Biochemist: Which surface of the target, a nucleotidyltransferase family protein from Actinomycetes, does this antibody Fv cover?

Structural biologist: Mainly a helix and the loop leading into it, along with part of a nearby strand. The helix presents hydrophobic side chains flanked by acidic and basic ones. All the structures are models, and the effects on binding are predicted from those interfaces, not measured.

Biochemist: Here is the target sequence: MPALAPRRSVEARALIEEHRDELEAVLRRYRASNARVFGSVVRGEATTTSDLDLLVELSEPLSLFELARLERDLSMILEVGVDVVPDSGLRHTVRARALAETVPL

And here is the starting design: VH: QVQLVQSGAEVKKPGASVKVSCKASGYTFTNYDINWVRQATGQGLEWMGWIYADNGDTGYAQKFQGRVTMTRNTSISTAYMELSSLRSEDTAVYYCARDIDRYRAGKFAYWGQGTTVTVSS VL: QSVLTQPPSVSAAPGQKVTISCSGSSSNIGLGRVSWYQQLPGTAPKLLIYDNSKRPSGIPDRFSGSKSGTSATLGITGLQTGDEADYYCGTRDLREDVTVVFGGGTKLTVL

Modelled complex:
């Protein structure tokens, strides 16, 4: 698979809309809900190498390896790196910042 | 403070099994995976697999599929790795390790002291 | 054979700078985040860098990490004799199931 042309972080939102149904189907498979974007993409600080950071709610805790499978499946759809963080996985020191800046998927 | 303390050295004959323990303290054991990594003398690090302490789910490197079993006992905060059908090339130091945080796998900040397993005829 | 390729050895004088490369593929370094480990003789590995460039608490800023495409680099400035160790890169591999892969290790000699 050829590498994606360099994509600015702002173009990530357009790609999400293009594949929304597929992304939501993957999230449902892992029982993840309320997906929201945060981090450098929302703050306008993303580079062409930045991952897309998603905050999700999980009805049941998942191992980091199960979360990695979810990340892999989302990354395959979007052809960019995707990092998934469950609400319960946010460290106390970063939680308030992350929740204050989220934007719905 | 997070601490992982492993069981002592083992000497085994080919064909035997070994079970190494890893007792965790200083954190909520059920919130994290425990990973197992081995290192033969003079060789590099080799990841073996993971166990999620909460529900006992596991994933193993293909090389060890069928020979390794990872388990845990949550009441004593202890993870176990059992390797069967031992061969001389299984002689190594076996480490348990935990990720730095609950965000993305594979960032091993906490390591046990290692358990030397020697397989000799 | 290791999935990630590192030079087997590097050397430099005290006070100098050295870099250690780690080469992989799109399924590991390309999509994953890179960690670096220092292993002093007779000890367990120690996490130096995670998420490509972040340092755990207690790791001095003369250790740095970066990633470009399917390659990663560990930089060490102000070399000290105590930096003599084996260095490993590691990352997730997402090709089939999710696994962790390491480089073969690089022995750093401080002359």

Numbering is sequential along each chain, with no antibody scheme. Each step is compared with the working design, the best so far. To begin, is the VH D33L variant predicted to be the better binder?

Structural biologist: No, it is predicted to be worse. VH D33, in CDR-H1, rests against target S63 and hydrogen-bonds to the backbone of target L64. A leucine side chain cannot make that bond, which may explain the loss, though the variant has no reliable placement on the target. Aspartate stays.

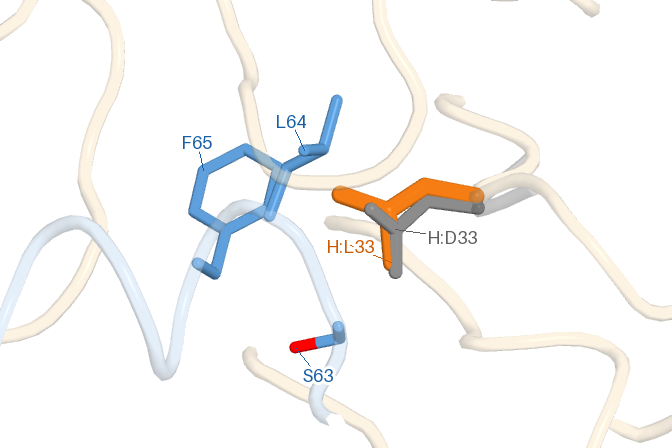
VH D33L laid onto the earlier design's pose near target S63, L64 and F65, with the old side chain gray, the new one orange and target residues blue. These views use one predicted model apiece and draw its polar contacts as dashes; the text follows the consensus of the predictions, so the two can differ.

Biochemist: Does VH A105I/VL R92L improve predicted binding, or is it a liability?

Structural biologist: It's a large predicted liability, and the pair is dropped. VH A105 nestles against target L64 and F65, while VL R92 touches target A68 and forms a salt bridge with E71. Isoleucine could crowd the helix, and leucine cannot keep the bridge, but the variant's pose is uncertain and this step cannot separate the edits.

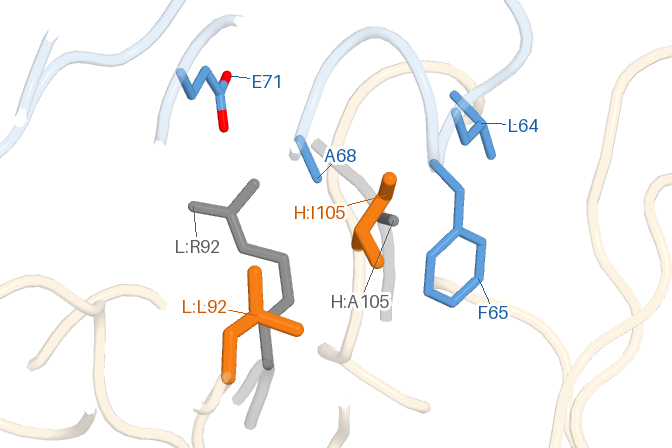
VH A105I/VL R92L with target L64, F65, A68 and E71.

Biochemist: What would you expect from VH D54Y?

Structural biologist: Expect stronger binding, probably. The aspartate, in CDR-H2, has no steady partner. Tyrosine hydrogen-bonds to target E60 and lies against P61, so its reach and hydroxyl seem to suit this loop better than a short acid does. Elsewhere, VH W50 gains contact with target E66, while some contacts with target D51, D83 and V85 go. This becomes the working design.

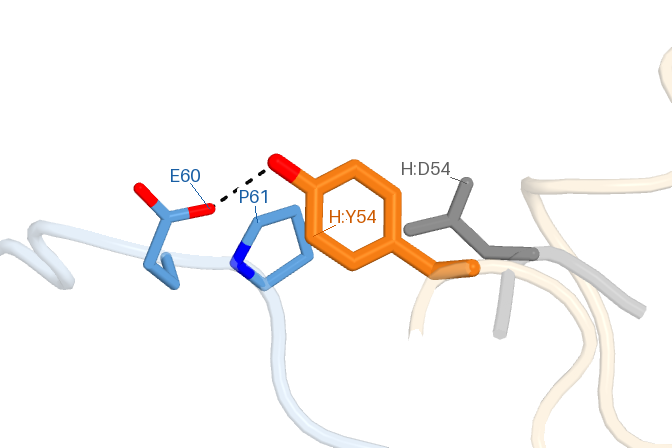
VH D54Y with target E60 and P61.

Biochemist: A colleague expects VH D57L/VL L31R to bind more poorly than the working design. Do you agree?

Structural biologist: No, it is predicted to bind more strongly, and both edits carry forward. VH D57 puts a negative charge beside target E66; leucine keeps that contact without the like charge, although VH W50 loses its own contact there. In CDR-L1, VL L31 has no consistent partner, whereas arginine hydrogen-bonds to target S75. Relieved repulsion, the new bond or both could account for the gain.

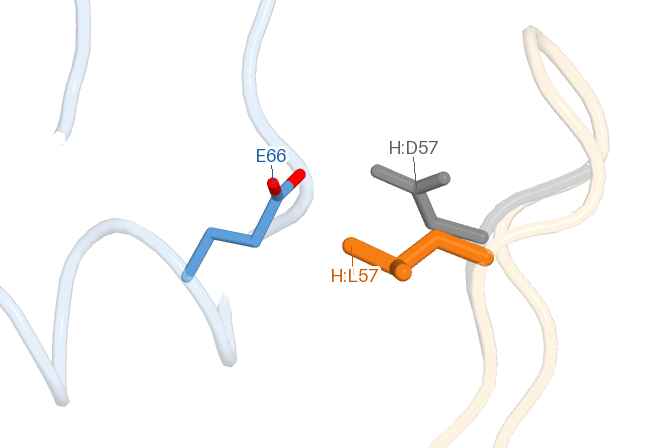
VH D57L beside target E66.

Biochemist: Does VH D99F undermine what the working design already does well?

Structural biologist: No, it keeps pace in the predictions. VH D99 touches target L64, while phenylalanine finds no lasting contact. The rest of CDR-H3 trades partners: VH A105 leaves target L64 and F65, VH D101 meets L64, VH R102 replaces VH R104 in the salt bridge to target D83, and VH Y103 bonds to the backbone of target V84. Those changes may cancel out. The edit is not kept.

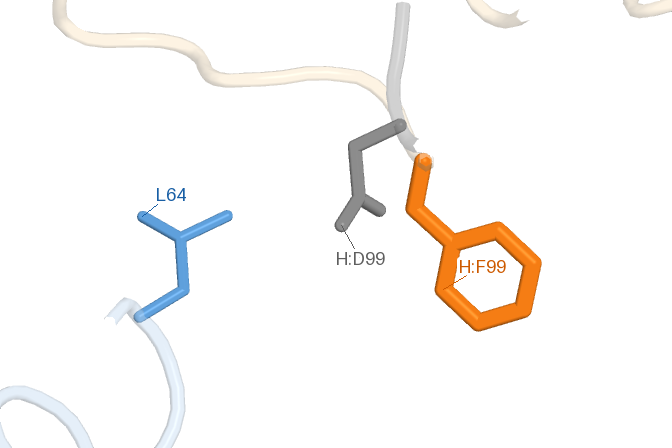
VH D99F with target L64.

Biochemist: What does VL D97Y do to the strength of the complex?

Structural biologist: It is predicted to weaken it. In the working design, this CDR-L3 aspartate forms salt bridges with target R69 and R72. Tyrosine only grazes R69. A backbone hydrogen bond appears between VL R95 and target R72, but apparently does not make up for the lost charge pairing. VL D97 remains.

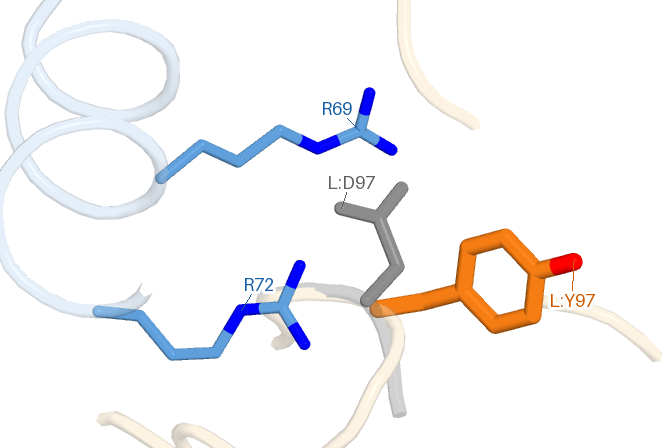
VL D97Y with target R69 and R72.

Biochemist: Is VH Y52S/R104G predicted to be the better binder?

Structural biologist: No, it is predicted to be far worse, so neither edit stays. VH Y52 covers target P61, L62 and S63, and VH R104 pairs with target D83. Serine lacks the ring's broad surface and glycine lacks the charge. Either loss could matter, but the variant cannot be placed with confidence.

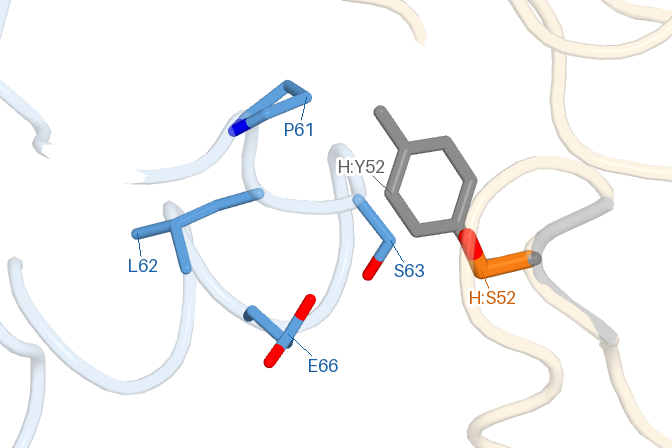
VH Y52S laid onto the earlier design's pose, with target P61, L62, S63 and E66.

Biochemist: Is VL V98W an improvement or a liability?

Structural biologist: A severe liability, by prediction. Valine, in CDR-L3, fits against target F65, A68 and R69. Tryptophan keeps A68 but exchanges the others for R72, suggesting that it is too bulky for valine's place on the helix. Added contacts from other binder residues to target D83 and V85 do not rescue it, and valine is retained.

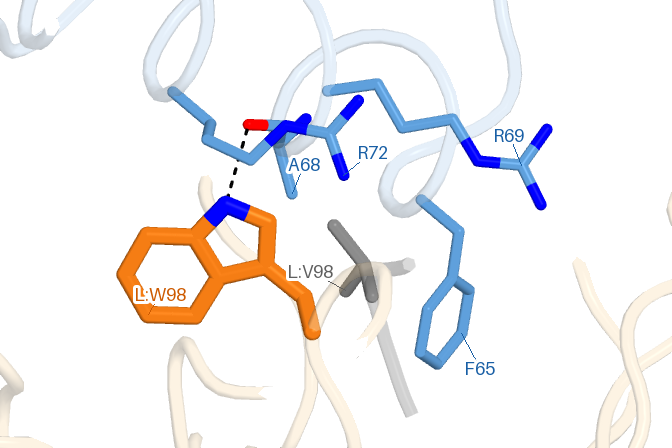
VL V98W with target F65, A68, R69 and R72.

Biochemist: What would you expect if VH D33S/R102P were applied?

Structural biologist: Expect much weaker binding, likely. VH D33 here touches target S63 and F65 and bonds to the L64 backbone, while VH R102 only brushes L64. Serine may be too short for that bond, and proline may distort CDR-H3. With no dependable pose, both remain guesses. The working design is unchanged.

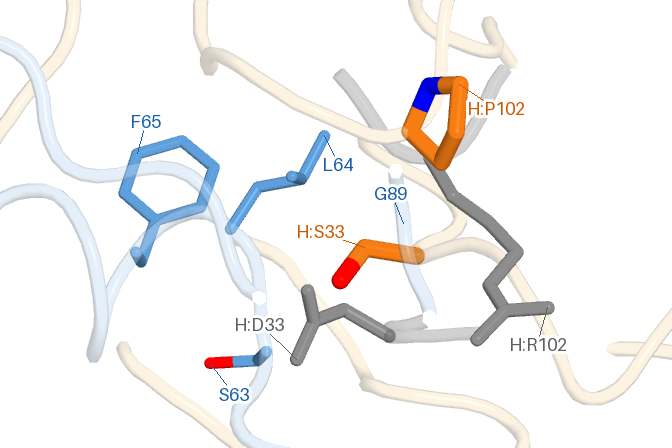
VH D33S/R102P with target S63, L64, F65 and G89.

Biochemist: My colleague expects VH W50Q/Y52V to bind more poorly than the working design. What is your view?

Structural biologist: The prediction agrees, by a wide margin, and the pair is set aside. VH W50 lies against target S63 and F65, and VH Y52 runs along the target loop from P61 to S63. Replacing both rings plausibly strips away much of CDR-H2's packing, but the model settles on no clear arrangement, and neither edit can be singled out.

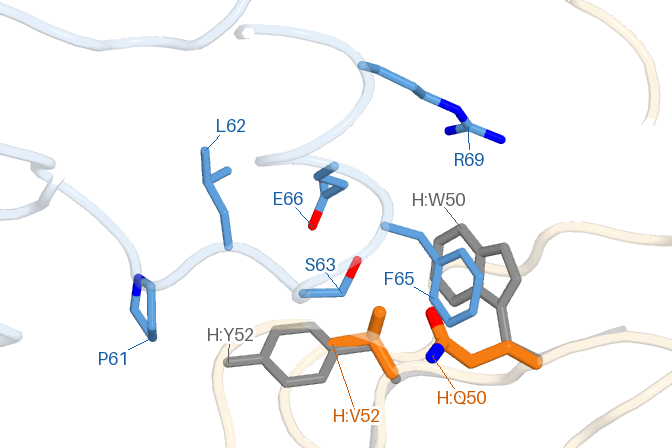
VH W50Q/Y52V laid onto the earlier design's pose, with target P61, L62, S63, F65, E66 and R69.

Biochemist: Does VL R92L on its own undermine the working design?

Structural biologist: No, it builds on it, with better predicted binding, and is carried forward. Arginine's salt bridge to target E71 goes, and leucine only skims target F65 and A68. However, VH R104 now pairs with E71, and VH Y52 gains a hydrogen bond to the backbone of target L62, so the benefit may be indirect. This also points to VH A105I as the trouble in the earlier pair, though the surrounding design has changed since.

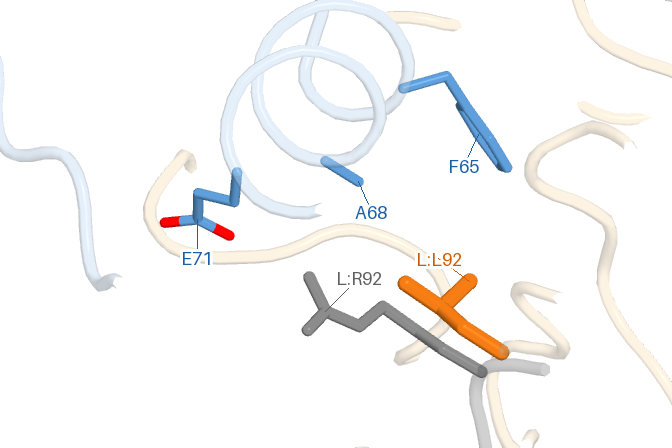
VL R92L with target F65, A68 and E71.

Biochemist: What does VH W50I/Y103M do to the strength of the complex?

Structural biologist: It weakens it greatly in the prediction and is not adopted. Isoleucine keeps tryptophan's contact with target F65 but loses S63, and VH N35 also loses touch with F65. At VH 103, tyrosine and methionine alike make only glancing contact with target L64 and L67. That makes the missing tryptophan the likelier cause, though it is not isolated.

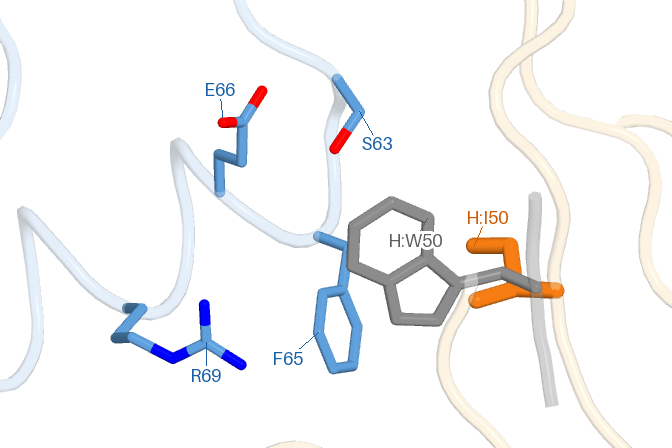
VH W50I with target S63, F65, E66 and R69.

Biochemist: Is VH D33I/Y54R predicted to bind better?

Structural biologist: No, the prediction is far worse, and both original residues stay. Isoleucine cannot supply aspartate's hydrogen bond to the target L64 backbone. Arginine might in principle pair with target E60, but it replaces a tyrosine that already bonds to E60 and leans on P61. The pose is too uncertain to show what either new side chain does.

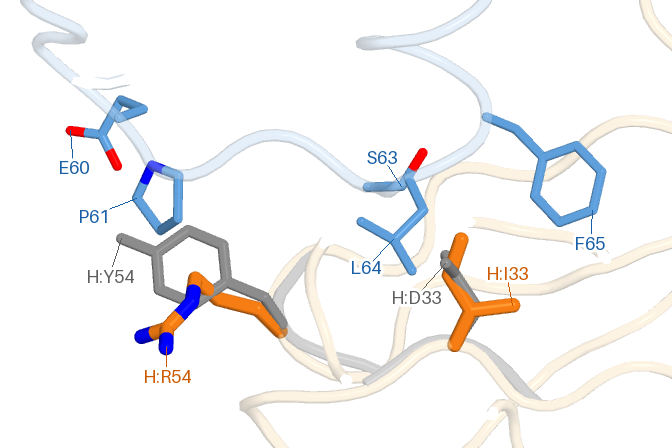
VH D33I/Y54R laid onto the earlier design's pose, with target E60, P61, S63, L64 and F65.

Biochemist: Does VH Y103R help or hurt?

Structural biologist: Neither; it's predicted to be about neutral. The tyrosine only lightly touches target L64 and L67, so there may be little to lose. Arginine comes near target R91, a like charge, without an evident net penalty. Tyrosine stays.

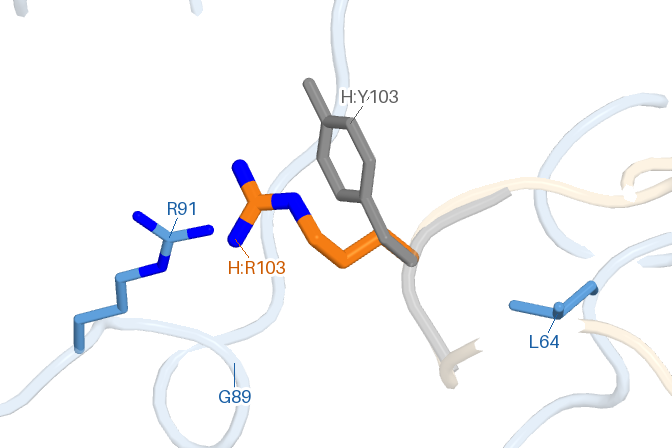
VH Y103R with target L64, G89 and R91.

Biochemist: What would you expect from VL V98Y?

Structural biologist: Expect far weaker binding, likely, so valine stays. Like tryptophan, tyrosine meets target A68 and R72 and gives up valine's contacts with F65 and R69. VH N35 also loses target F65, and both the packing of VL L94 and the backbone bond of VL E96 with target R72 disappear. Both aromatic replacements suggest that space here is tight.

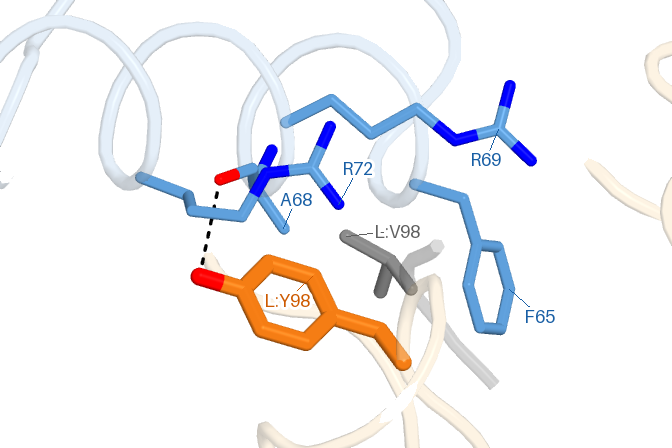
VL V98Y with target F65, A68, R69 and R72.

Biochemist: Which design ranks best overall?

Structural biologist: The one carrying VH D54Y/D57L and VL L31R/R92L. It is predicted to bind far better than the start, with a confidently modelled interface, although the bond from VL R31 to target S75 is no longer among its contacts.

Its sequence is: VH: QVQLVQSGAEVKKPGASVKVSCKASGYTFTNYDINWVRQATGQGLEWMGWIYAYNGLTGYAQKFQGRVTMTRNTSISTAYMELSSLRSEDTAVYYCARDIDRYRAGKFAYWGQGTTVTVSS VL: QSVLTQPPSVSAAPGQKVTISCSGSSSNIGRGRVSWYQQLPGTAPKLLIYDNSKRPSGIPDRFSGSKSGTSATLGITGLQTGDEADYYCGTLDLREDVTVVFGGGTKLTVL

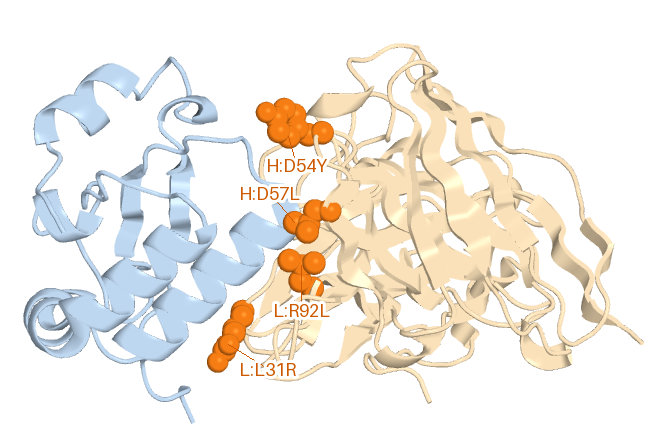
The whole final complex, with the target pale blue, the binder pale orange and side chains that differ from the start as orange spheres.

Biochemist: So what does this target want from a binder?

Structural biologist: The predictions favor a close fit around target L64 and F65, supplied by VH N35, W47, W50 and A105 and by VL V98 and V100, with VH D33 bonding to the L64 backbone. Along the preceding target loop, they favor tyrosines at VH 52 and 54, which both pack and hydrogen-bond. Around that core, charges are best matched: an acid at VL 97 for target R69, arginine at VH 104 for target E71 and D83, and probably a neutral side chain at VH 57 beside target E66. Leucine is preferred to arginine at VL 92, while VH 99 and 103 each tolerate the replacement tried.

They argue against large aromatics at VL 98 and against giving up the aspartates at VH 33 and VL 97. Shrinking the CDR-H2 aromatics or enlarging VH A105 also looks risky, though that evidence comes only from paired edits.